Minibinder variants against the KBTBD6 BTB domain

The target was the BTB domain of human Kelch repeat and BTB domain-containing protein 6.

Target sequence: CDVTIEVVTPGSGPGTGRLFPCNRNVLAAACPYFKSMFTGGMYESQQASVTMHDVDAESFEVLVDYCYTGRVSLSE

Starting binder sequence: NRNKRILSNLVIFMVGIFKEAQKENPKLINPKDPTKLGDDAIISLSPLIRILVGYAKSGPKGKKIVEEVLEELGKKSKIVLILKDHVIKLLQ

Here is the predicted structure of the unmutated complex.
Amino acid sequence: CDVTIEVVTPGSGPGTGRLFPCNRNVLAAACPYFKSMFTGGMYESQQASVTMHDVDAESFEVLVDYCYTGRVSLSE
Amino acid sequence: NRNKRILSNLVIFMVGIFKEAQKENPKLINPKDPTKLGDDAIISLSPLIRILVGYAKSGPKGKKIVEEVLEELGKKSKIVLILKDHVIKLLQ
């Protein structure tokens, strides 16, 4: 893994984030948002961590699982 | 329903980041032509579309949830309405 994405639920305190260790190339290949994020500049493409505030961890997990597997990880 | 909540929040998130990109580049990404807005949305939100289609194809429960999410959010967002029409075509 070459990036860690921290997802912090709005209104949550410090240290409550959920960590998603990821590969930039996997996320970028599957998702134009991540492709733009990781190809926007040398500094941005080399950051070891990214913090996201506008999504909850359960929803983000579905996106990440899809990027890695091509399948939807929602259970009944 | 937990899965309905998760999918609703994912739709809101990904449409939200698409809308932010529109604001930053309105002339390059979002011309006033409604057909071009639809094409840009489908391209930019392709992982979301594939997630929705995949879950809908997993069974009748998933299909119902996807249809409800898109119907409810489509009343509030032109972009979600575009996604709804596209997803319905892919499920036929």

All structures and changes in binding were computed, not measured.

Round 1 combined N9R, F13I, I17V and Y55I. Binder N9 had hydrogen-bonded to target D56, while the other three lay against target M52, V55, Y33, V72 and L74. In our computational screen, the set was predicted to weaken binding greatly. No reliable bound arrangement emerged, so contacts could not explain the loss.

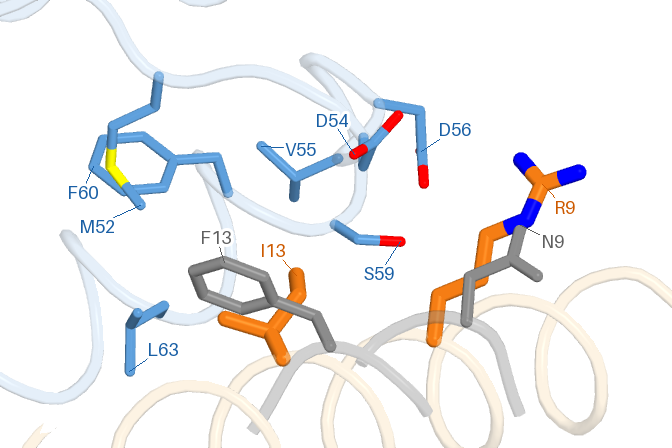
F13I and N9R near target M52, V55 and D56, with old side chains gray, new ones orange and target residues blue. These views use one predicted model apiece and draw its polar contacts as dashes; the text follows the consensus of the predictions, so the two can differ.

Round 2 made N3V, N9S, F13V and R50M, whose original residues touched target L74/S75, D56, M52/V55 and Y66, respectively. This variant was predicted to bind less tightly than the start. Binder V13 kept target V55 but lost M52, suggesting that valine was too short for this nonpolar patch.

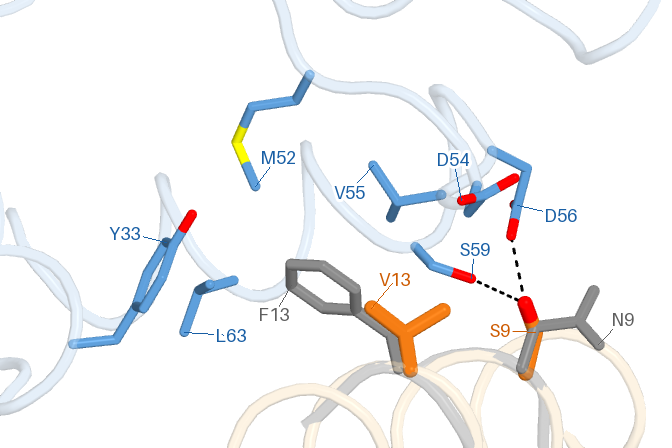
F13V and N9S near target M52, V55, D56 and S59.

Round 3 paired L10T with P47L. The leucine had touched target S59 and V62, and the proline target C31, P32 and Y66. Predicted binding held. Both replacements reached target L63, perhaps offsetting lost contacts, and the starting design was retained.

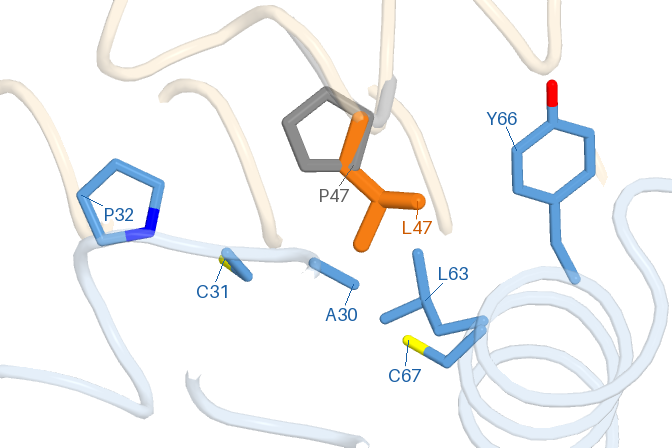
P47L near target C31, L63, Y66 and C67.

Round 4 introduced G54Q in helix 2, where glycine grazed target V72, and P60S in helix 3, where proline had no stable partner. The computed verdict was improved binding, and both edits were carried forward. Binder Q54 hydrogen-bonded to the backbone of target G70 and V72 and lay against R71, while binder S60 and K61 made backbone hydrogen bonds to target E76. Either set of bonds could have helped.

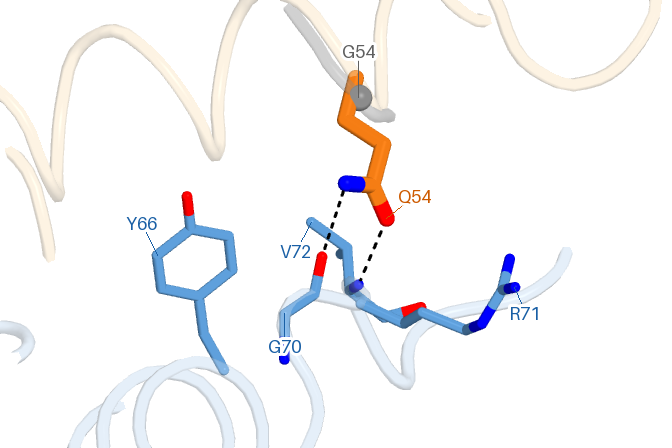
G54Q near target G70, R71 and V72.

Round 5 made N9R, G16K, S44Y and K63R. Binder N9 had bonded to target D56 and binder S44 had grazed target P32; the others lacked steady contacts. Predicted affinity increased slightly, and all four were kept. Binder R9 rested on target D56, the new lysine formed a salt bridge with target D54, and the tyrosine covered target P32 and Y33. Charge pairing and ring packing plausibly contributed.

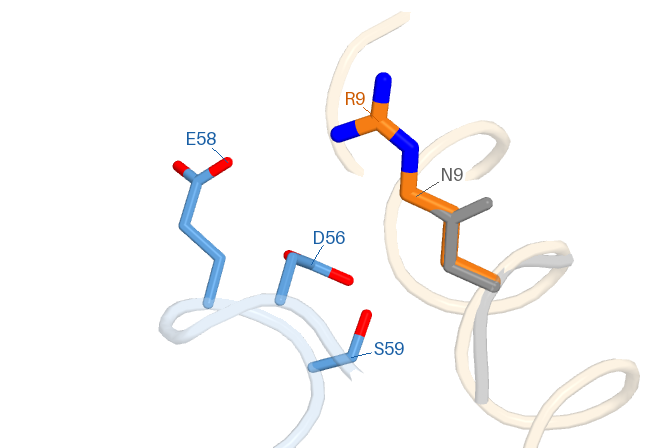
N9R near target D56, E58 and S59.

Round 6 tested R2Y, N3S, F13L and P47Y. Binder R2 had paired with target E58, and the others had touched target L74, the M52/V55 patch and C31/P32/Y66, respectively. The edits were predicted to weaken binding sharply. Binder Y2 and S3 scarcely reached the target and binder I6 lost target L74, suggesting that the start of helix 1 had loosened.

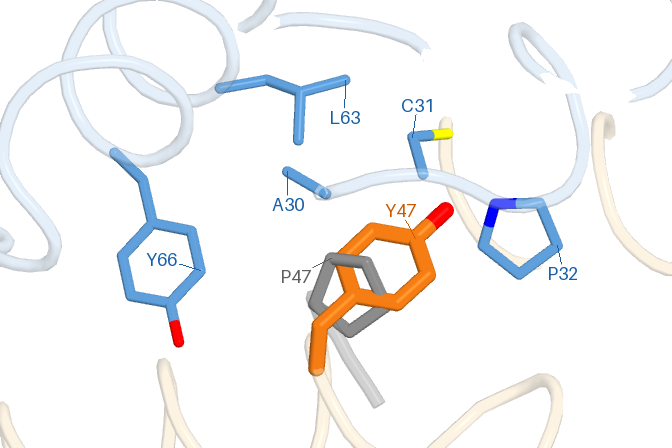
P47Y near target C31, P32 and L63.

Round 7 combined F13L, K16G, I17G and I88E. The first three positions had engaged target Y33, M52, D54 and V55; the last had no lasting contact. The variant was modelled as binding less tightly than the best design so far. The glycines gave up the salt bridge to target D54 and most contact with target Y33, and may also have destabilized helix 1.

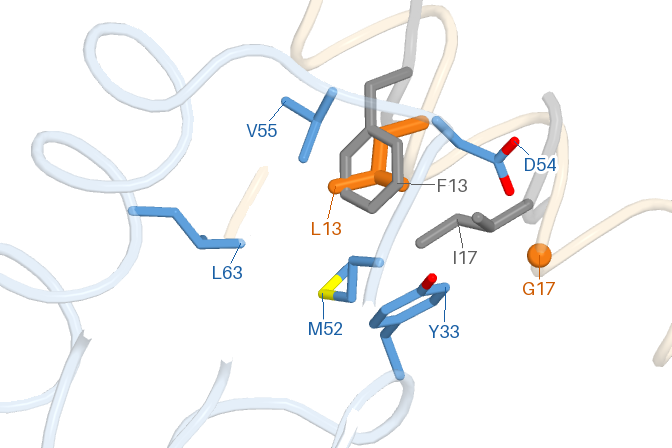
F13L and I17G near target Y33, M52 and V55.

Round 8 made R9Q, M14F, K16G and I43E. Binder R9 and K16 had contacted target D56 and D54, while the other two brushed target L63 and P32. Predicted binding worsened. Binder F14 reached target C31 and L63, but this perhaps failed to offset reduced contact at binder positions 9 and 16.

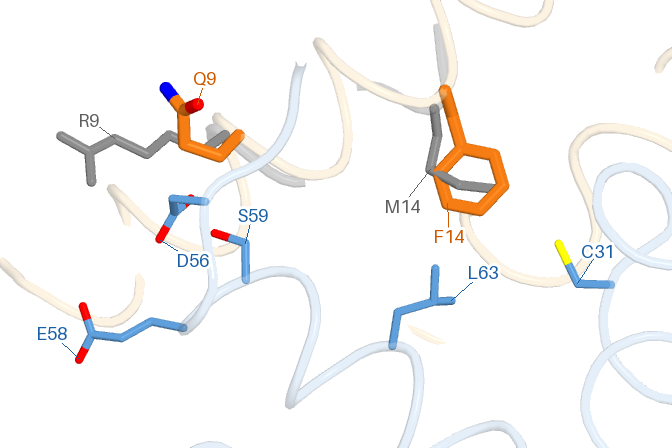
R9Q and M14F near target C31, D56 and L63.

Round 9 tested R9S, I43E, Y44F and Y55F, at positions facing target D56, P32, P32/Y33 and V72/L74, respectively. The computed verdict was unchanged binding, and the edits were not kept. Binder S9 hydrogen-bonded to target D56 and the phenylalanines preserved most ring contacts, suggesting that neither tyrosine hydroxyl was essential.

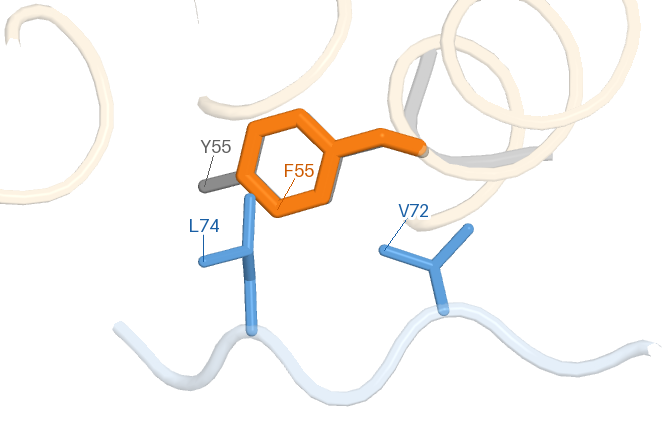
Y55F near target V72 and L74.

Round 10 introduced R2H, R9A, L10T and Q54Y. The arginines had contacted target E58 and D56, the leucine had only glancing contacts, and the glutamine had bonded to target G70 and V72. Predicted affinity decreased. Binder Y54 kept its packing without the backbone bonds, and salt bridges to target E58 and D54 disappeared; any of these losses could have mattered.

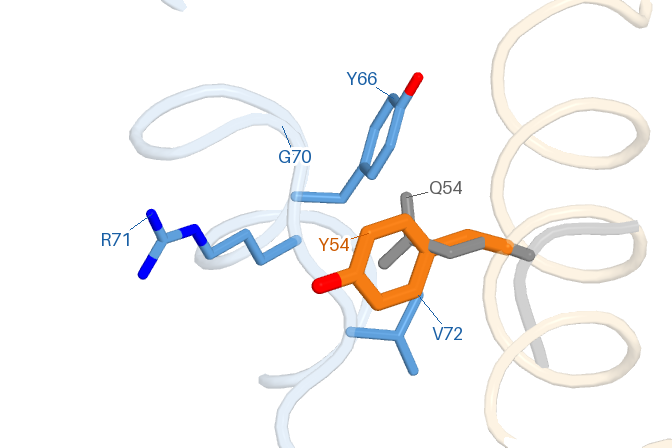
Q54Y near target G70, R71 and V72.

Round 11 paired K16P with Q54R, replacing the partners of target D54 and the target G70/V72 backbone. The pair was predicted to weaken binding greatly. Proline lost the salt bridge and probably distorted helix 1. Binder R54 still bonded to target G70 but brought positive charge close to target R71, a likely source of repulsion.

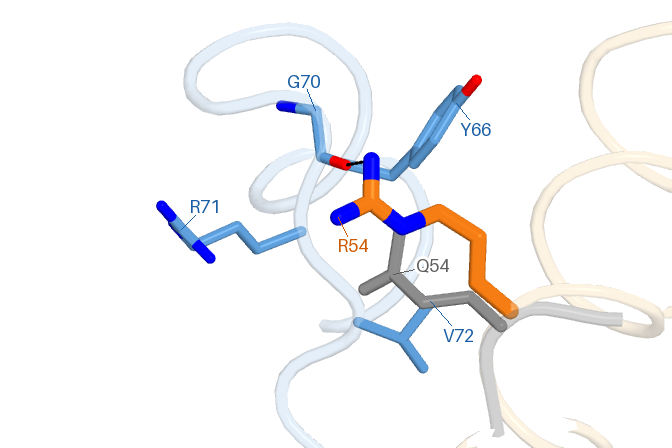
Q54R near target G70, R71 and V72.

Round 12 made N3V, R9K, Y44E and Q54Y, whose predecessors touched target L74, D56, P32/Y33 and G70 to V72, respectively. The variant was expected to bind slightly less tightly than the best design so far. Binder E44 hardly reached target P32, and binder Y54 again lacked the backbone bonds. New helix 1 contacts with target S59 may have softened the loss.

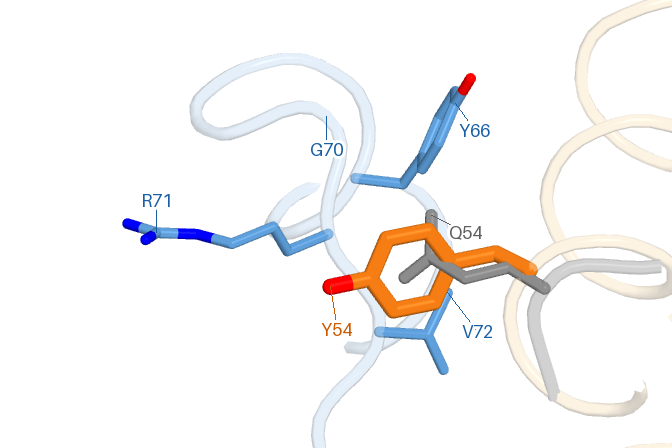
Q54Y beside target Y66, R71 and V72.

Round 13 combined A41G, L48F, R50D and K57R in helix 2. Only binder R50 had held a steady contact, against target Y66. Predicted binding improved, and all four edits were carried forward. Binder D50 added a hydrogen bond to target Y66, and binder F48 brushed target L63. Binder R9 gained salt bridges to target D56 and E58, while binder K16 lost its own. The new polar contacts may explain the gain, although no edit was isolated.

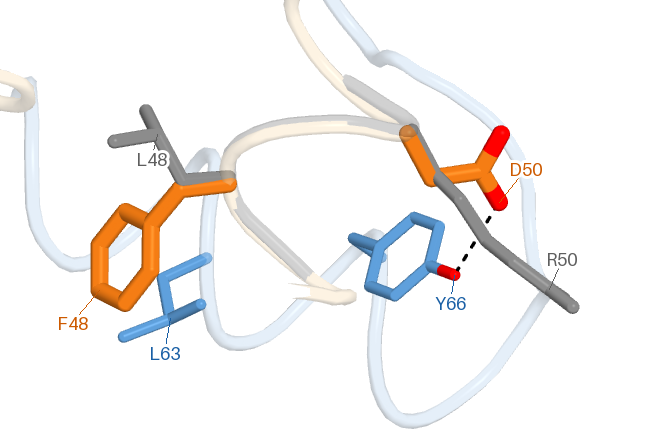
R50D and L48F near target L63 and Y66.

Round 14 tested Y44M, P47M, I51V and S58T. The first three positions had covered target C31 to Y33, V62, L63, Y66 and V72, and the serine had hydrogen-bonded to target E76. The computed verdict was reduced binding. Binder M47 reached target L63, but binder V51 lost target V62 and L63, binder M44 lost target Y33, and the serine's bond vanished. Poorer packing along helix 2 was a plausible cause.

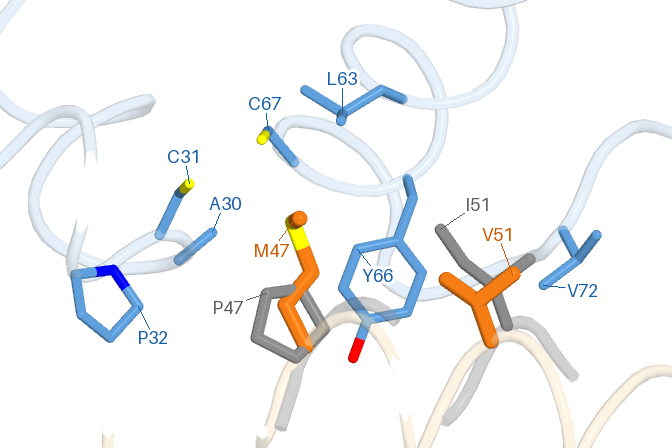
P47M and I51V near target C31, L63, Y66 and V72.

Round 15 made L7I, L10H, K16R and I17F, at helix 1 positions touching target L74, S59, D54 and Y33, respectively. Predicted affinity decreased sharply. Binder R16 bonded to the backbone of target H53 and D54, and binder F17 added target M52, but binder H10 only grazed target S59. The bulkier rings may have shifted the helix, since binder N3, I6 and R9 also lost interactions.

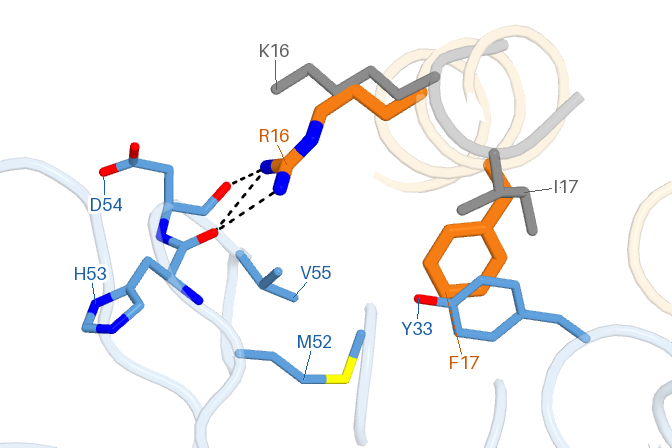
K16R and I17F near target Y33, M52, H53 and D54.

Round 16 introduced R5H, R9N, I43N and Q54T. The arginines had formed salt bridges at target D56/E58, the isoleucine had brushed target P32, and the glutamine had bonded to target G70 and V72. The set was predicted to leave binding about unchanged and was not kept. Binder N9 hydrogen-bonded to target D56 and binder T54 touched target V72. The contacts did not explain why losing the bridges and backbone bonds cost so little.

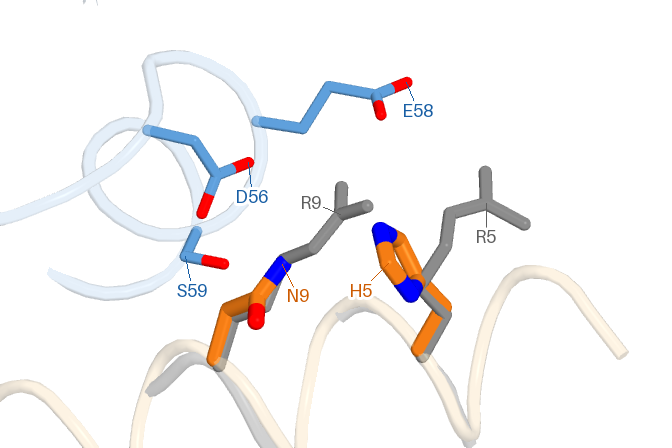
R9N and R5H near target D56, E58 and S59.

Round 17 combined K16G, I43E, V80T and Q92N. Only binder K16 had made steady contact, with target D54. The variant was predicted to bind about as tightly as the best design so far, which was retained. None of the replacements engaged the target firmly. The lysine, already without its salt bridge, may have contributed little in this background.

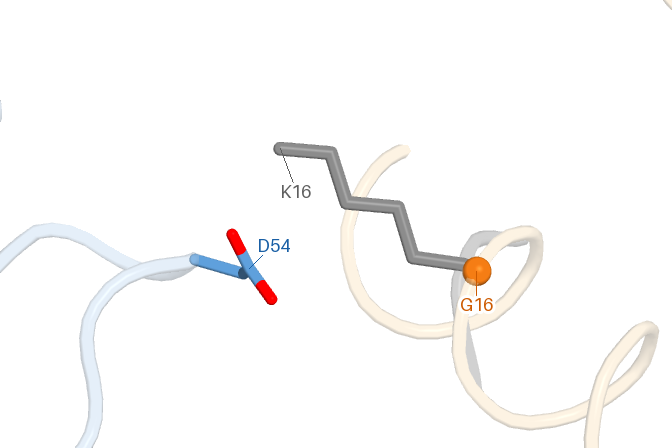
K16G near target D54.

Round 18 made R9S, L10I, F13L and Y44F, whose predecessors contacted target D56/E58, S59, the M52/V55 patch and P32/Y33, respectively. Predicted binding held, and the edits were not adopted. The serine hydrogen-bonded to target D56, the isoleucine added target V62, and the other two kept their main contacts, suggesting that similar nonpolar side chains could substitute.

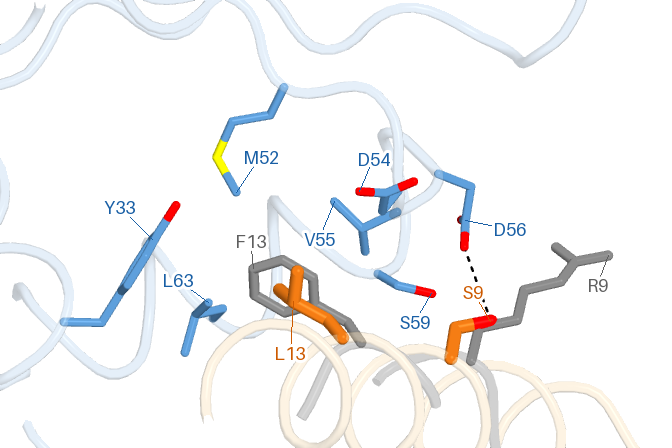
F13L and R9S near target M52, V55 and D56.

The best design overall came from round 13 and was predicted to bind far better than the start. It carried N9R, G16K, A41G, S44Y, L48F, R50D, G54Q, K57R, P60S and K63R.

Final binder sequence: NRNKRILSRLVIFMVKIFKEAQKENPKLINPKDPTKLGDDGIIYLSPFIDILVQYARSGSKGRKIVEEVLEELGKKSKIVLILKDHVIKLLQ

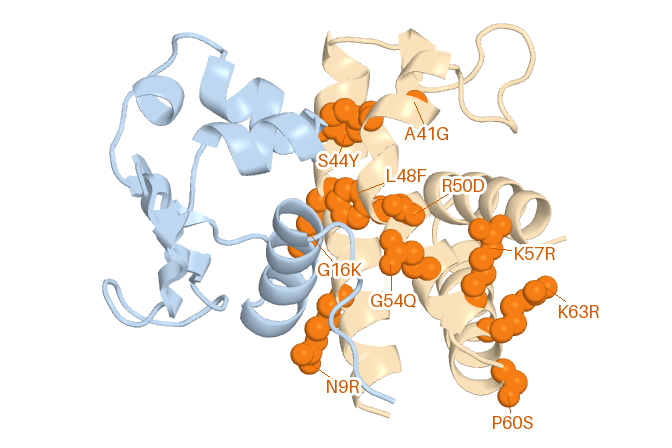
The final complex, with the target pale blue, the binder pale orange and side chains that differ from the start as orange spheres.

The predictions favored nonpolar packing from two binder helices, bordered by polar contacts. On helix 1, this meant aliphatic I6 and L7 against target L74, phenylalanine or leucine at 13 against target M52 and V55, and I17 against target Y33. On helix 2, it meant an aromatic ring at 44 over target P32 and Y33, proline or leucine at 47 by target C31, I51 across target V62, L63, Y66 and V72, and a ring at 55 by target L74. Favored polar partners were binder R2 for target E58, binder D50 for target Y66, and binder Q54 for the target G70/V72 backbone, although threonine was tolerated there. Basic residues at binder positions 5, 9 and 16 suited the target's acidic stretch but were replaceable.

The predictions disfavored variants with proline or consecutive glycines in helix 1, arginine or tyrosine at binder position 54, valine or isoleucine at 13, valine at 51, or replacements of binder R2, N3 or I17. Because edits always came in groups, each single-position preference remained an inference.